The target is an NYN domain-containing protein from Alteromonadaceae.

Target sequence: MQNKAKNIGVFVDVQNVYYTCRQAYQKQFNYRQLWQQLSEHGNIIVANAYAIARQDDQQIKFQDALRHIGFEVKLKPFIQRSDGTAKGDWDVGITVDMIDQSAHLDEVILLSGDGDFAVLMGYIKTKFGVSTQVYSVPKLTAKTLSDCVDVYHSIEANSPLLK

Starting binder sequence: MTERERKRLLLRAIVGGRIIADQAGYSDEDIRIFLQFIKELDEAGEDEGEEALEDLQEFLEALEEGDPGRALRVFRRLMRAARRRARRR

The two are predicted to dock like this:
Amino acid sequence: MQNKAKNIGVFVDVQNVYYTCRQAYQKQFNYRQLWQQLSEHGNIIVANAYAIARQDDQQIKFQDALRHIGFEVKLKPFIQRSDGTAKGDWDVGITVDMIDQSAHLDEVILLSGDGDFAVLMGYIKTKFGVSTQVYSVPKLTAKTLSDCVDVYHSIEANSPLLK
Amino acid sequence: MTERERKRLLLRAIVGGRIIADQAGYSDEDIRIFLQFIKELDEAGEDEGEEALEDLQEFLEALEEGDPGRALRVFRRLMRAARRRARRR
Repeated sequence: MQNKAKNIGVFVDVQNVYYTCRQAYQKQFNYRQLWQQLSEHGNIIVANAYAIARQDDQQIKFQDALRHIGFEVKLKPFIQRSDGTAKGDWDVGITVDMIDQSAHLDEVILLSGDGDFAVLMGYIKTKFGVSTQVYSVPKLTAKTLSDCVDVYHSIEANSPLLK
Repeated sequence: MTERERKRLLLRAIVGGRIIADQAGYSDEDIRIFLQFIKELDEAGEDEGEEALEDLQEFLEALEEGDPGRALRVFRRLMRAARRRARRR
């Protein structure tokens, strides 16, 4: 019993995390600290960071830093729509990946505050029996999401997960 | 339809489609084809996939109304479209 570490899957909506931490606290999320905390808790067998591809040296360096930590970085091309808005939301891709991986996981951890994930979190809990968990900025998180998961990890202004 | 409405539709379609496919005994391969079809609709241009999106809306309405027979009929139509798209890849 005590020798059985939890199999952890981590799924990161990089854009959501970046903008919410910047908006609320003018800080950046510390992915290395998250990795260290989760590694002490269990075995990270899936770690995906979902980002939009840009031809920006800062973004490339950030993506490489995520890879050095241990994340698989998944990229969508940046696509400008005819009305000037950008198409590059990862919600569908994250959802498919979480469903595909949940059979092999004990804990499914999402980094996003987007309430559109609440239905998914309920489904994977029922179907696969996983512990559903979210990390997000509480004031920028839909209550439907934070209320429906097994564990809600609020990112507070003084959190060691911020730098 | 707005971009947010489209995303909500696609997310709900993934969950609803998994439920119906499990109940109707679809193979793992068919389920993967369906999920790939949804991902392609997510990535489609503004004028692409309108008929599939309308079918997805009908599918979810049937589920919400508690009409699994209609939901399965629409799901079969979606699967035919998904298989056609898979063959073209």

All structures and effects on binding described here come from computational prediction, not from laboratory measurement.

## Mutant 1: L11F

L11, in the binder's first helix, rests against the target's D91, V92, T95 and D116. Replacing it with phenylalanine is predicted to be strongly deleterious. The ring reaches the target's F117 but gives up V92, and the binder's R18 loses the target's I99. A rigid ring probably fits this spot less well than branched leucine.

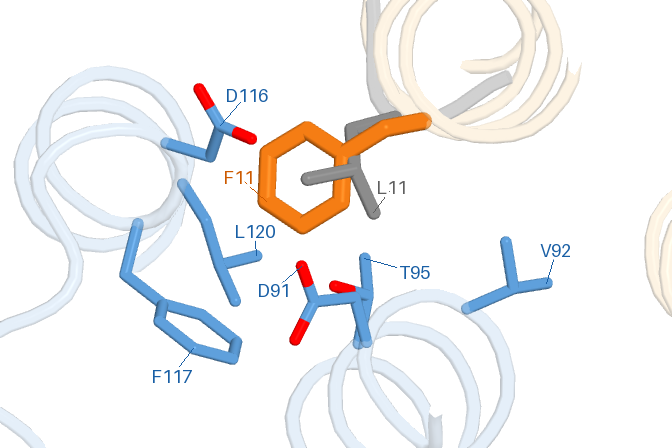
L11F beside D91, V92, T95, D116 and F117, with the old side chain gray, the new one orange and target residues blue. Here and below, any dashes link polar atoms that lie close in one sampled model; the text follows the consensus of the predictions, so the two can differ.

## Mutant 2: L11A

The same binder leucine now becomes alanine, which has only a methyl group for a side chain. Computed binding goes down sharply. The model cannot place this binder with confidence, so there are no new contacts to interpret. Leucine's nonpolar bulk may be needed to anchor the helix.

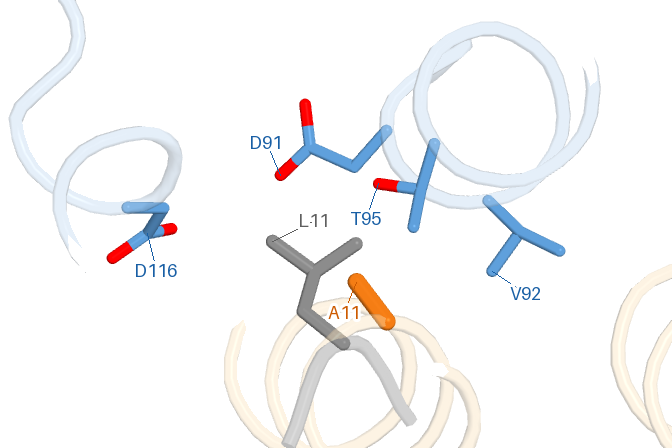
L11A with the target's D91, V92, T95 and D116.

## Mutant 3: L11K and A44V

Lysine replaces the binder's L11, next to the target's acidic D91 and D116. Valine replaces A44, a loop residue hydrogen-bonded through the backbone to the target's K87. The pair is expected to hurt greatly. V44 keeps that bond, while K11 forms salt bridges with both aspartates and loses T95. These bridges may not repay the cost of removing a charge from water, though the valine could also contribute.

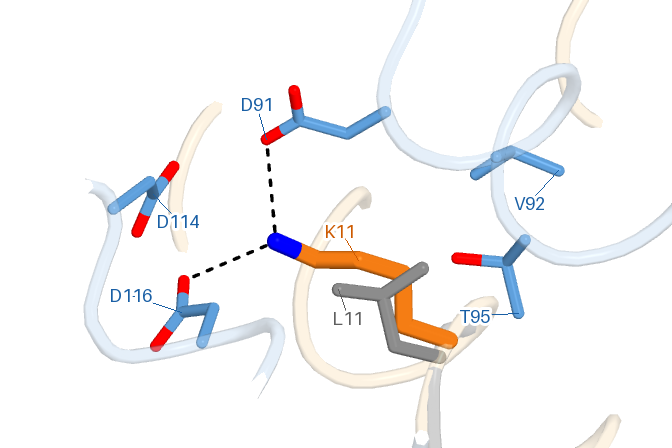
L11K with the target's D91, V92, T95, D114 and D116.

## Mutant 4: E43Q

E43, in the binder's second helix, only grazes the target's K76 and K87. Changing it to uncharged glutamine is predicted to be neutral. Q43 gains a backbone hydrogen bond to K87, while the binder's L35 slips off the target's V96. The glutamate's charge apparently contributes little, and the starting design is retained.

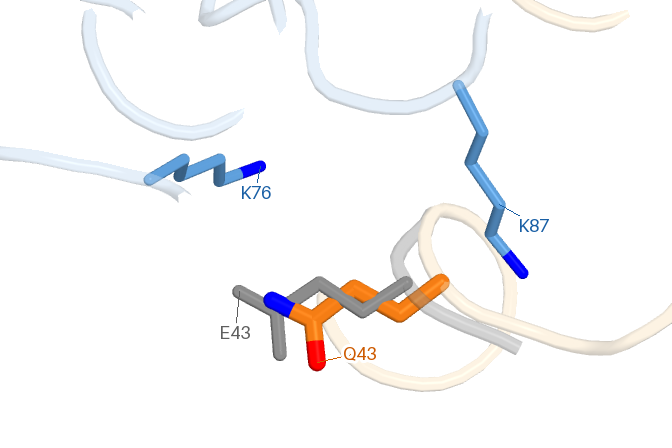
E43Q with the target's K76 and K87.

## Mutant 5: I14V and E43D

Both replacements shorten a binder side chain: I14, which lies against the target's T95, and the loosely engaged E43. Together they are predicted to be beneficial, and this becomes the best design so far. V14 touches the target's V96 as well as T95, and D43 makes a salt bridge with K76 and a backbone hydrogen bond to K87. The shorter residues may let the helices settle more snugly, but neither can be credited alone.

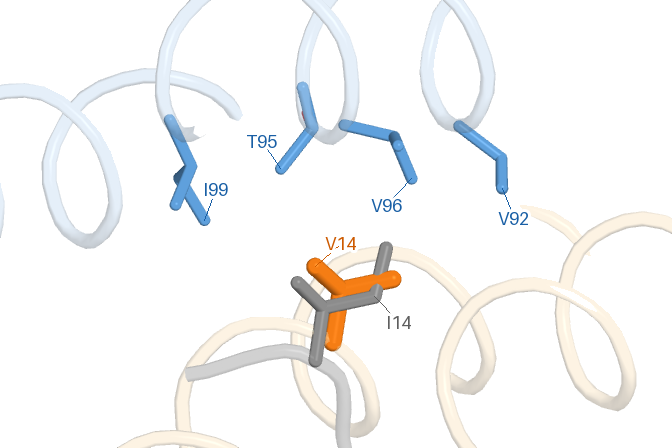
I14V with the target's V92, T95, V96 and I99.

## Mutant 6: V14Y

The binder's new V14, nestled against the target's T95 and V96, is exchanged for tyrosine. This is predicted to be very harmful. No reliable bound arrangement emerges, plausibly because a large aromatic ring has no room where valine sits against the target helix.

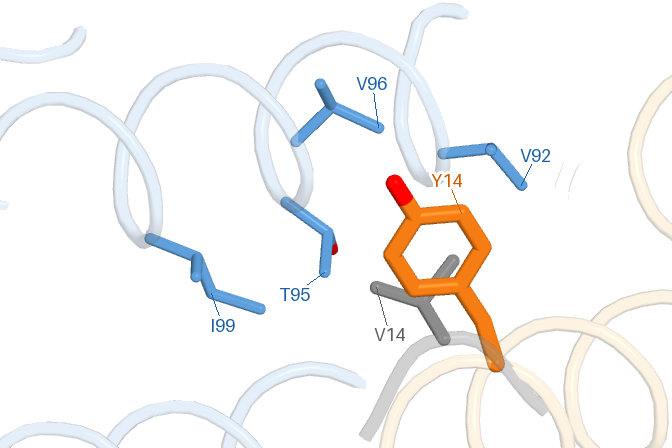
V14Y with the target's V92, T95, V96 and I99.

## Mutant 7: K7A and L11F

In the best design so far, the binder's K7 forms salt bridges with the target's D91 and D114, and L11 touches T95, D116 and F117. With alanine at 7 and phenylalanine at 11, computed binding falls steeply. A7 loses the bridges, whereas F11 keeps leucine's partners and adds D91. Since L11F alone was already unfavorable, the cost of removing the lysine remains uncertain.

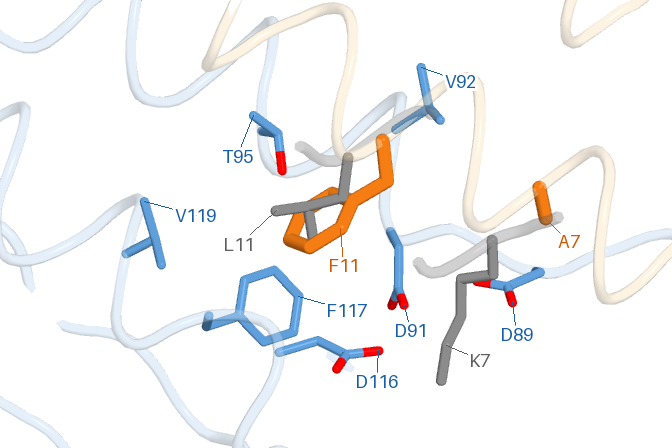
L11F and K7A with the target's D89, D91, V92, T95, D116 and F117.

## Mutant 8: R18F and A44L

The binder's R18, in the first helix against the target's Y123, becomes phenylalanine, and A44, bonded to the target's K87, becomes leucine. The combination is expected to hurt. F18 spreads across the target's I99, Y123, K127 and F128, but L44 loses the backbone hydrogen bond. Either change could be responsible, and touching more residues does not guarantee a better prediction.

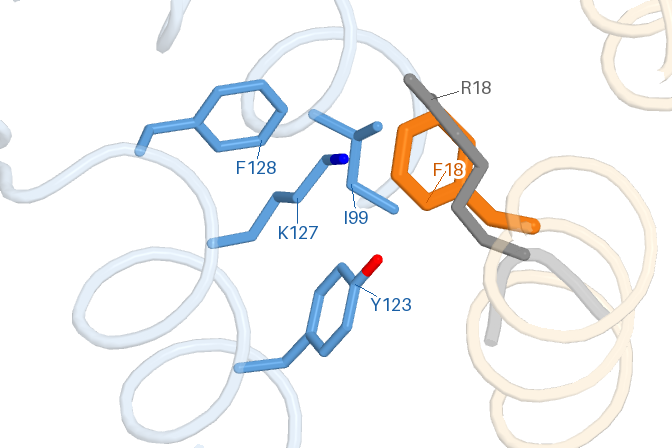
R18F with the target's I99, Y123, K127 and F128.

## Mutant 9: R18H

Histidine now replaces the binder's R18 beside the target's Y123, with no other change. Computed binding goes up markedly, making this the best design so far. H18 contacts the target's I99 and Y123 and hydrogen-bonds to the tyrosine. A compact ring with polar nitrogens seems to suit this partly nonpolar patch. Histidine is also usually uncharged, which may help near the target's K127.

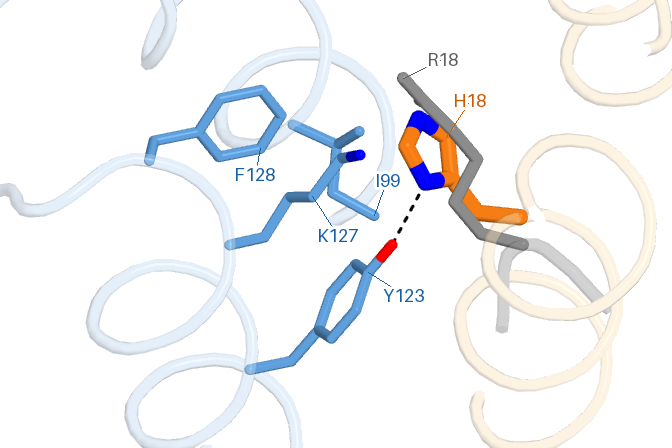
R18H with the target's I99, Y123, K127 and F128.

## Mutant 10: L35F and G45P

The binder's L35, in the second helix, leans on the target's V96, while G45 in the loop has no lasting target contact. Changing them to phenylalanine and proline is predicted to be helpful, and both join the best design so far. F35 covers the target's V96 and I99, whereas P45 merely brushes R81. The ring may bury more nonpolar surface and the proline may stiffen the loop, but their effects are not separated.

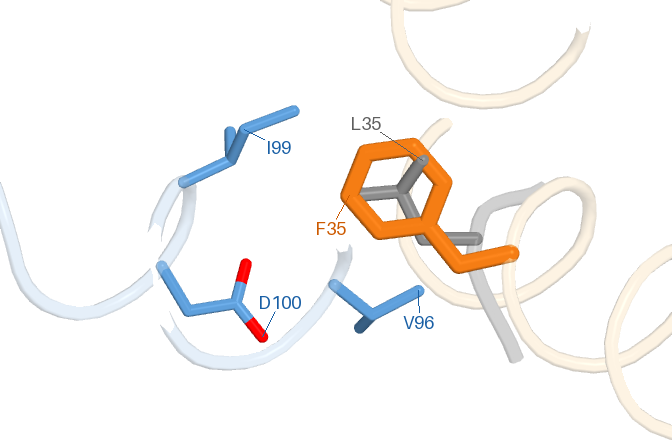
L35F with the target's V96, I99 and D100.

## Mutant 11: V14Q

Glutamine replaces the binder's V14, which contacts the target's T95 and V96. The predicted effect is severely deleterious. Q14 hydrogen-bonds to the backbone of the target's V92 but loses V96, and the binder's K7 parts from the target's D114. Taken with V14Y, this suggests that the site prefers a compact, nonpolar side chain, even when a longer one finds a hydrogen bond.

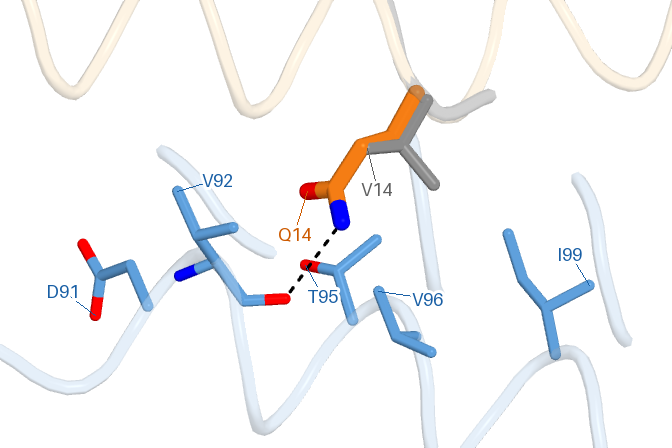
V14Q with the target's D91, V92, T95, V96 and I99.

## Mutant 12: L11K and F35L

The binder's L11, against the target's T95, D116 and F117, becomes lysine, and F35, over V96 and I99, reverts to leucine. This mutant is expected to hurt binding badly. L35 no longer reaches I99. K11 pairs with the target's D91, D114 and D116, but the binder's K7 loses its own salt bridges. The new lysine appears to take over its neighbor's partners at the expense of nonpolar contact, although the reversion may share the blame.

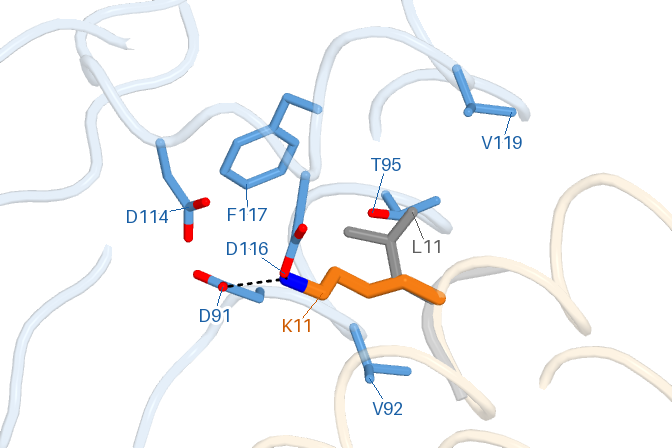
L11K with the target's D91, D114, D116 and F117.

## Mutant 13: D42N and A44N

The binder's D42, in the second helix, forms a salt bridge with the target's K76 and touches V92. Like A44, it also has a backbone hydrogen bond to K87. Turning both into asparagine is predicted to be harmless, but brings no gain and is not kept. The bridge and both bonds disappear, while the V92 contact stays. Relief of repulsion from the target's D89 may compensate, and the binder's D43 remains available to K76.

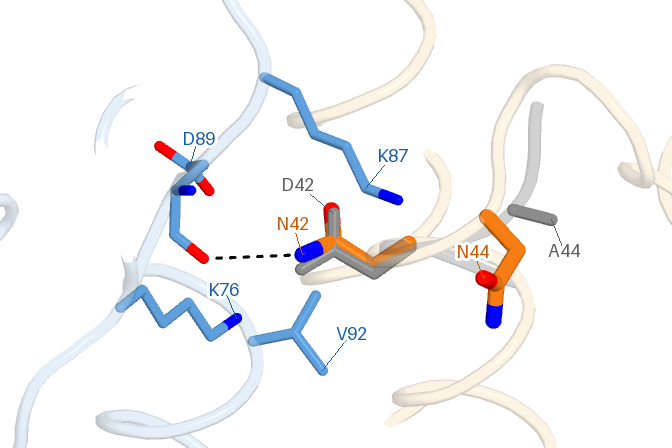
D42N and A44N with the target's K76, K87, D89 and V92.

## Mutant 14: I38W

I38, in the binder's second helix, makes only glancing contact with the target's V92. With tryptophan here, computed binding drops a long way. W38 is no better engaged, and the binder's K7 loses its salt bridges to the target's D91 and D114. The local contacts do not explain this, though the bulky ring might disturb how the binder's helices fit together.

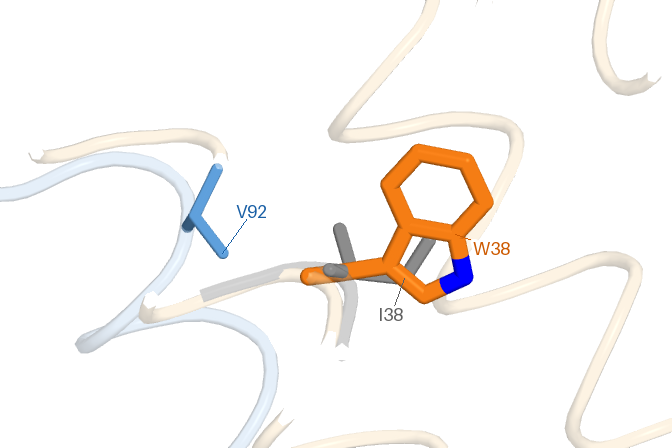
I38W with the target's V92.

## Mutant 15: H18F and D42S

Phenylalanine replaces the binder's H18, which touches the target's I99 and hydrogen-bonds to Y123. Serine replaces D42, partner of the target's K76 and K87. The pair is predicted to be highly harmful. F18 adds the target's F128 but cannot make histidine's hydrogen bond, and S42 retains only V92. Because mutant 13 tolerated similar losses at 42, position 18 is the likelier cause, though it is not isolated.

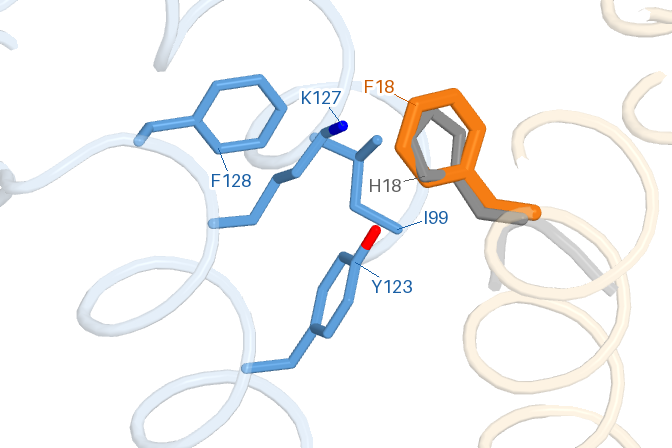
H18F with the target's I99, Y123, K127 and F128.

## Mutant 16: H18P

The binder's H18, set against the target's I99 and Y123, is changed to proline. Computed binding goes down heavily. P18 hardly reaches Y123 and loses both I99 and the hydrogen bond. Proline also lacks the backbone NH that a helix relies on, so distortion probably adds to the damage.

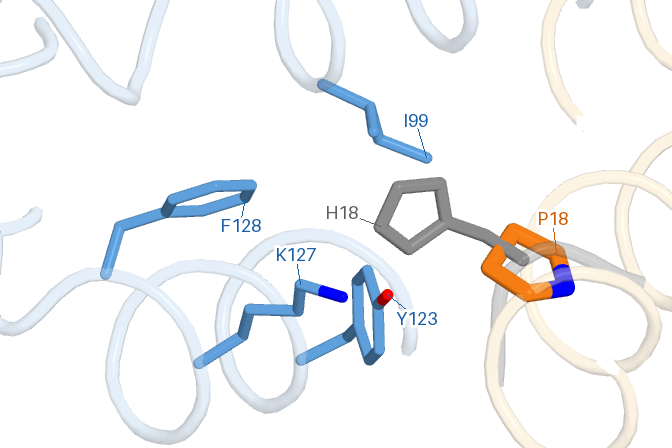
H18P with the target's I99, Y123, K127 and F128.

## Mutant 17: E3R

E3, at the start of the binder's first helix, forms a salt bridge with the target's R81 and lies near the like-charged D89. Reversing its charge with arginine is predicted to be neutral, and E3 stays. R3 loses the bridge and only skims the target's A86. An ion pair at the edge of the interface may be worth little, especially with repulsion nearby.

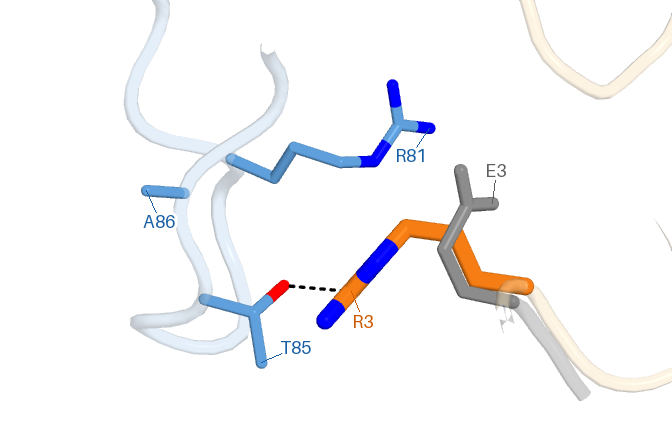
E3R with the target's R81, T85 and A86.

## Mutant 18: D43E and E46D

The binder's D43, paired with the target's K76, is lengthened to glutamate. E46, a loop residue that pairs with the target's R81 and hydrogen-bonds to S82, is shortened to aspartate. Computed binding is essentially unchanged, and neither replacement is kept. Both salt bridges survive, while D46 loses the S82 bond but escapes the target's like-charged D83. This polar region seems tolerant of either acid.

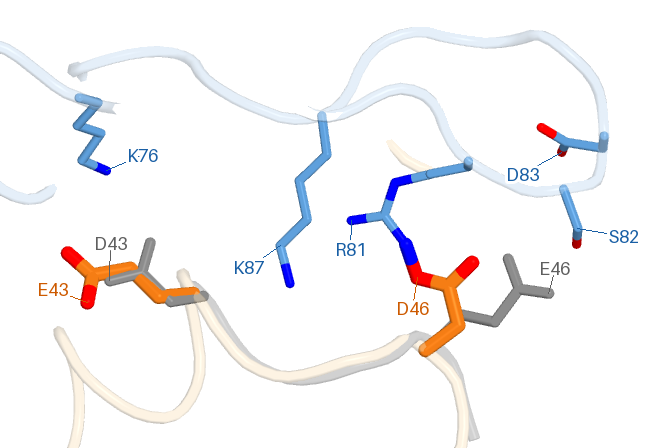
E46D and D43E with the target's K76, R81, S82, D83 and K87.

## What the predictions favor

The best design overall is mutant 10, carrying I14V, E43D, R18H, L35F and G45P. Its modelled interface is confident, and it is predicted to bind far better than the starting design.

Final binder sequence: MTERERKRLLLRAVVGGHIIADQAGYSDEDIRIFFQFIKELDDAPEDEGEEALEDLQEFLEALEEGDPGRALRVFRRLMRAARRRARRR

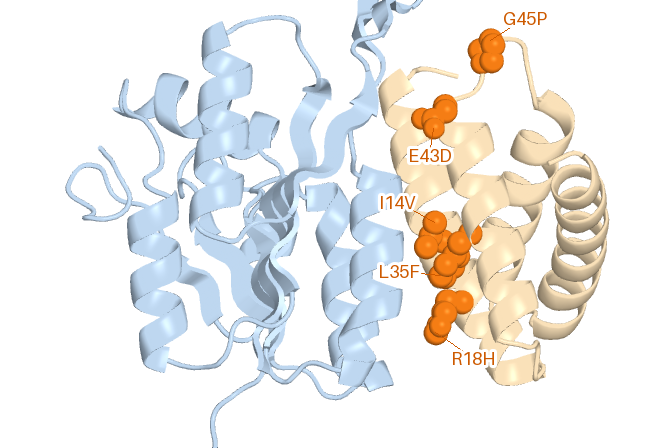
The final complex, with the target pale blue, the binder pale orange and side chains that differ from the start as orange spheres.

The predictions favor close-fitting side chains at binder positions 11, 14 and 18: leucine against the target's T95, D116 and F117, a compact nonpolar residue such as valine against T95 and V96, and histidine against I99 and Y123. Phenylalanine at 35, covering V96 and I99, is favored in combination with proline at 45.

Around this core, the preferred design keeps the binder's K7 paired with the target's D91 and D114, and acidic residues facing K76 and R81, although the charges at binder positions 3, 42 and 43 appear negotiable. The predictions argue against shrinking, enlarging or charging position 11, large or polar residues at 14, proline and probably phenylalanine at 18, and tryptophan at 38.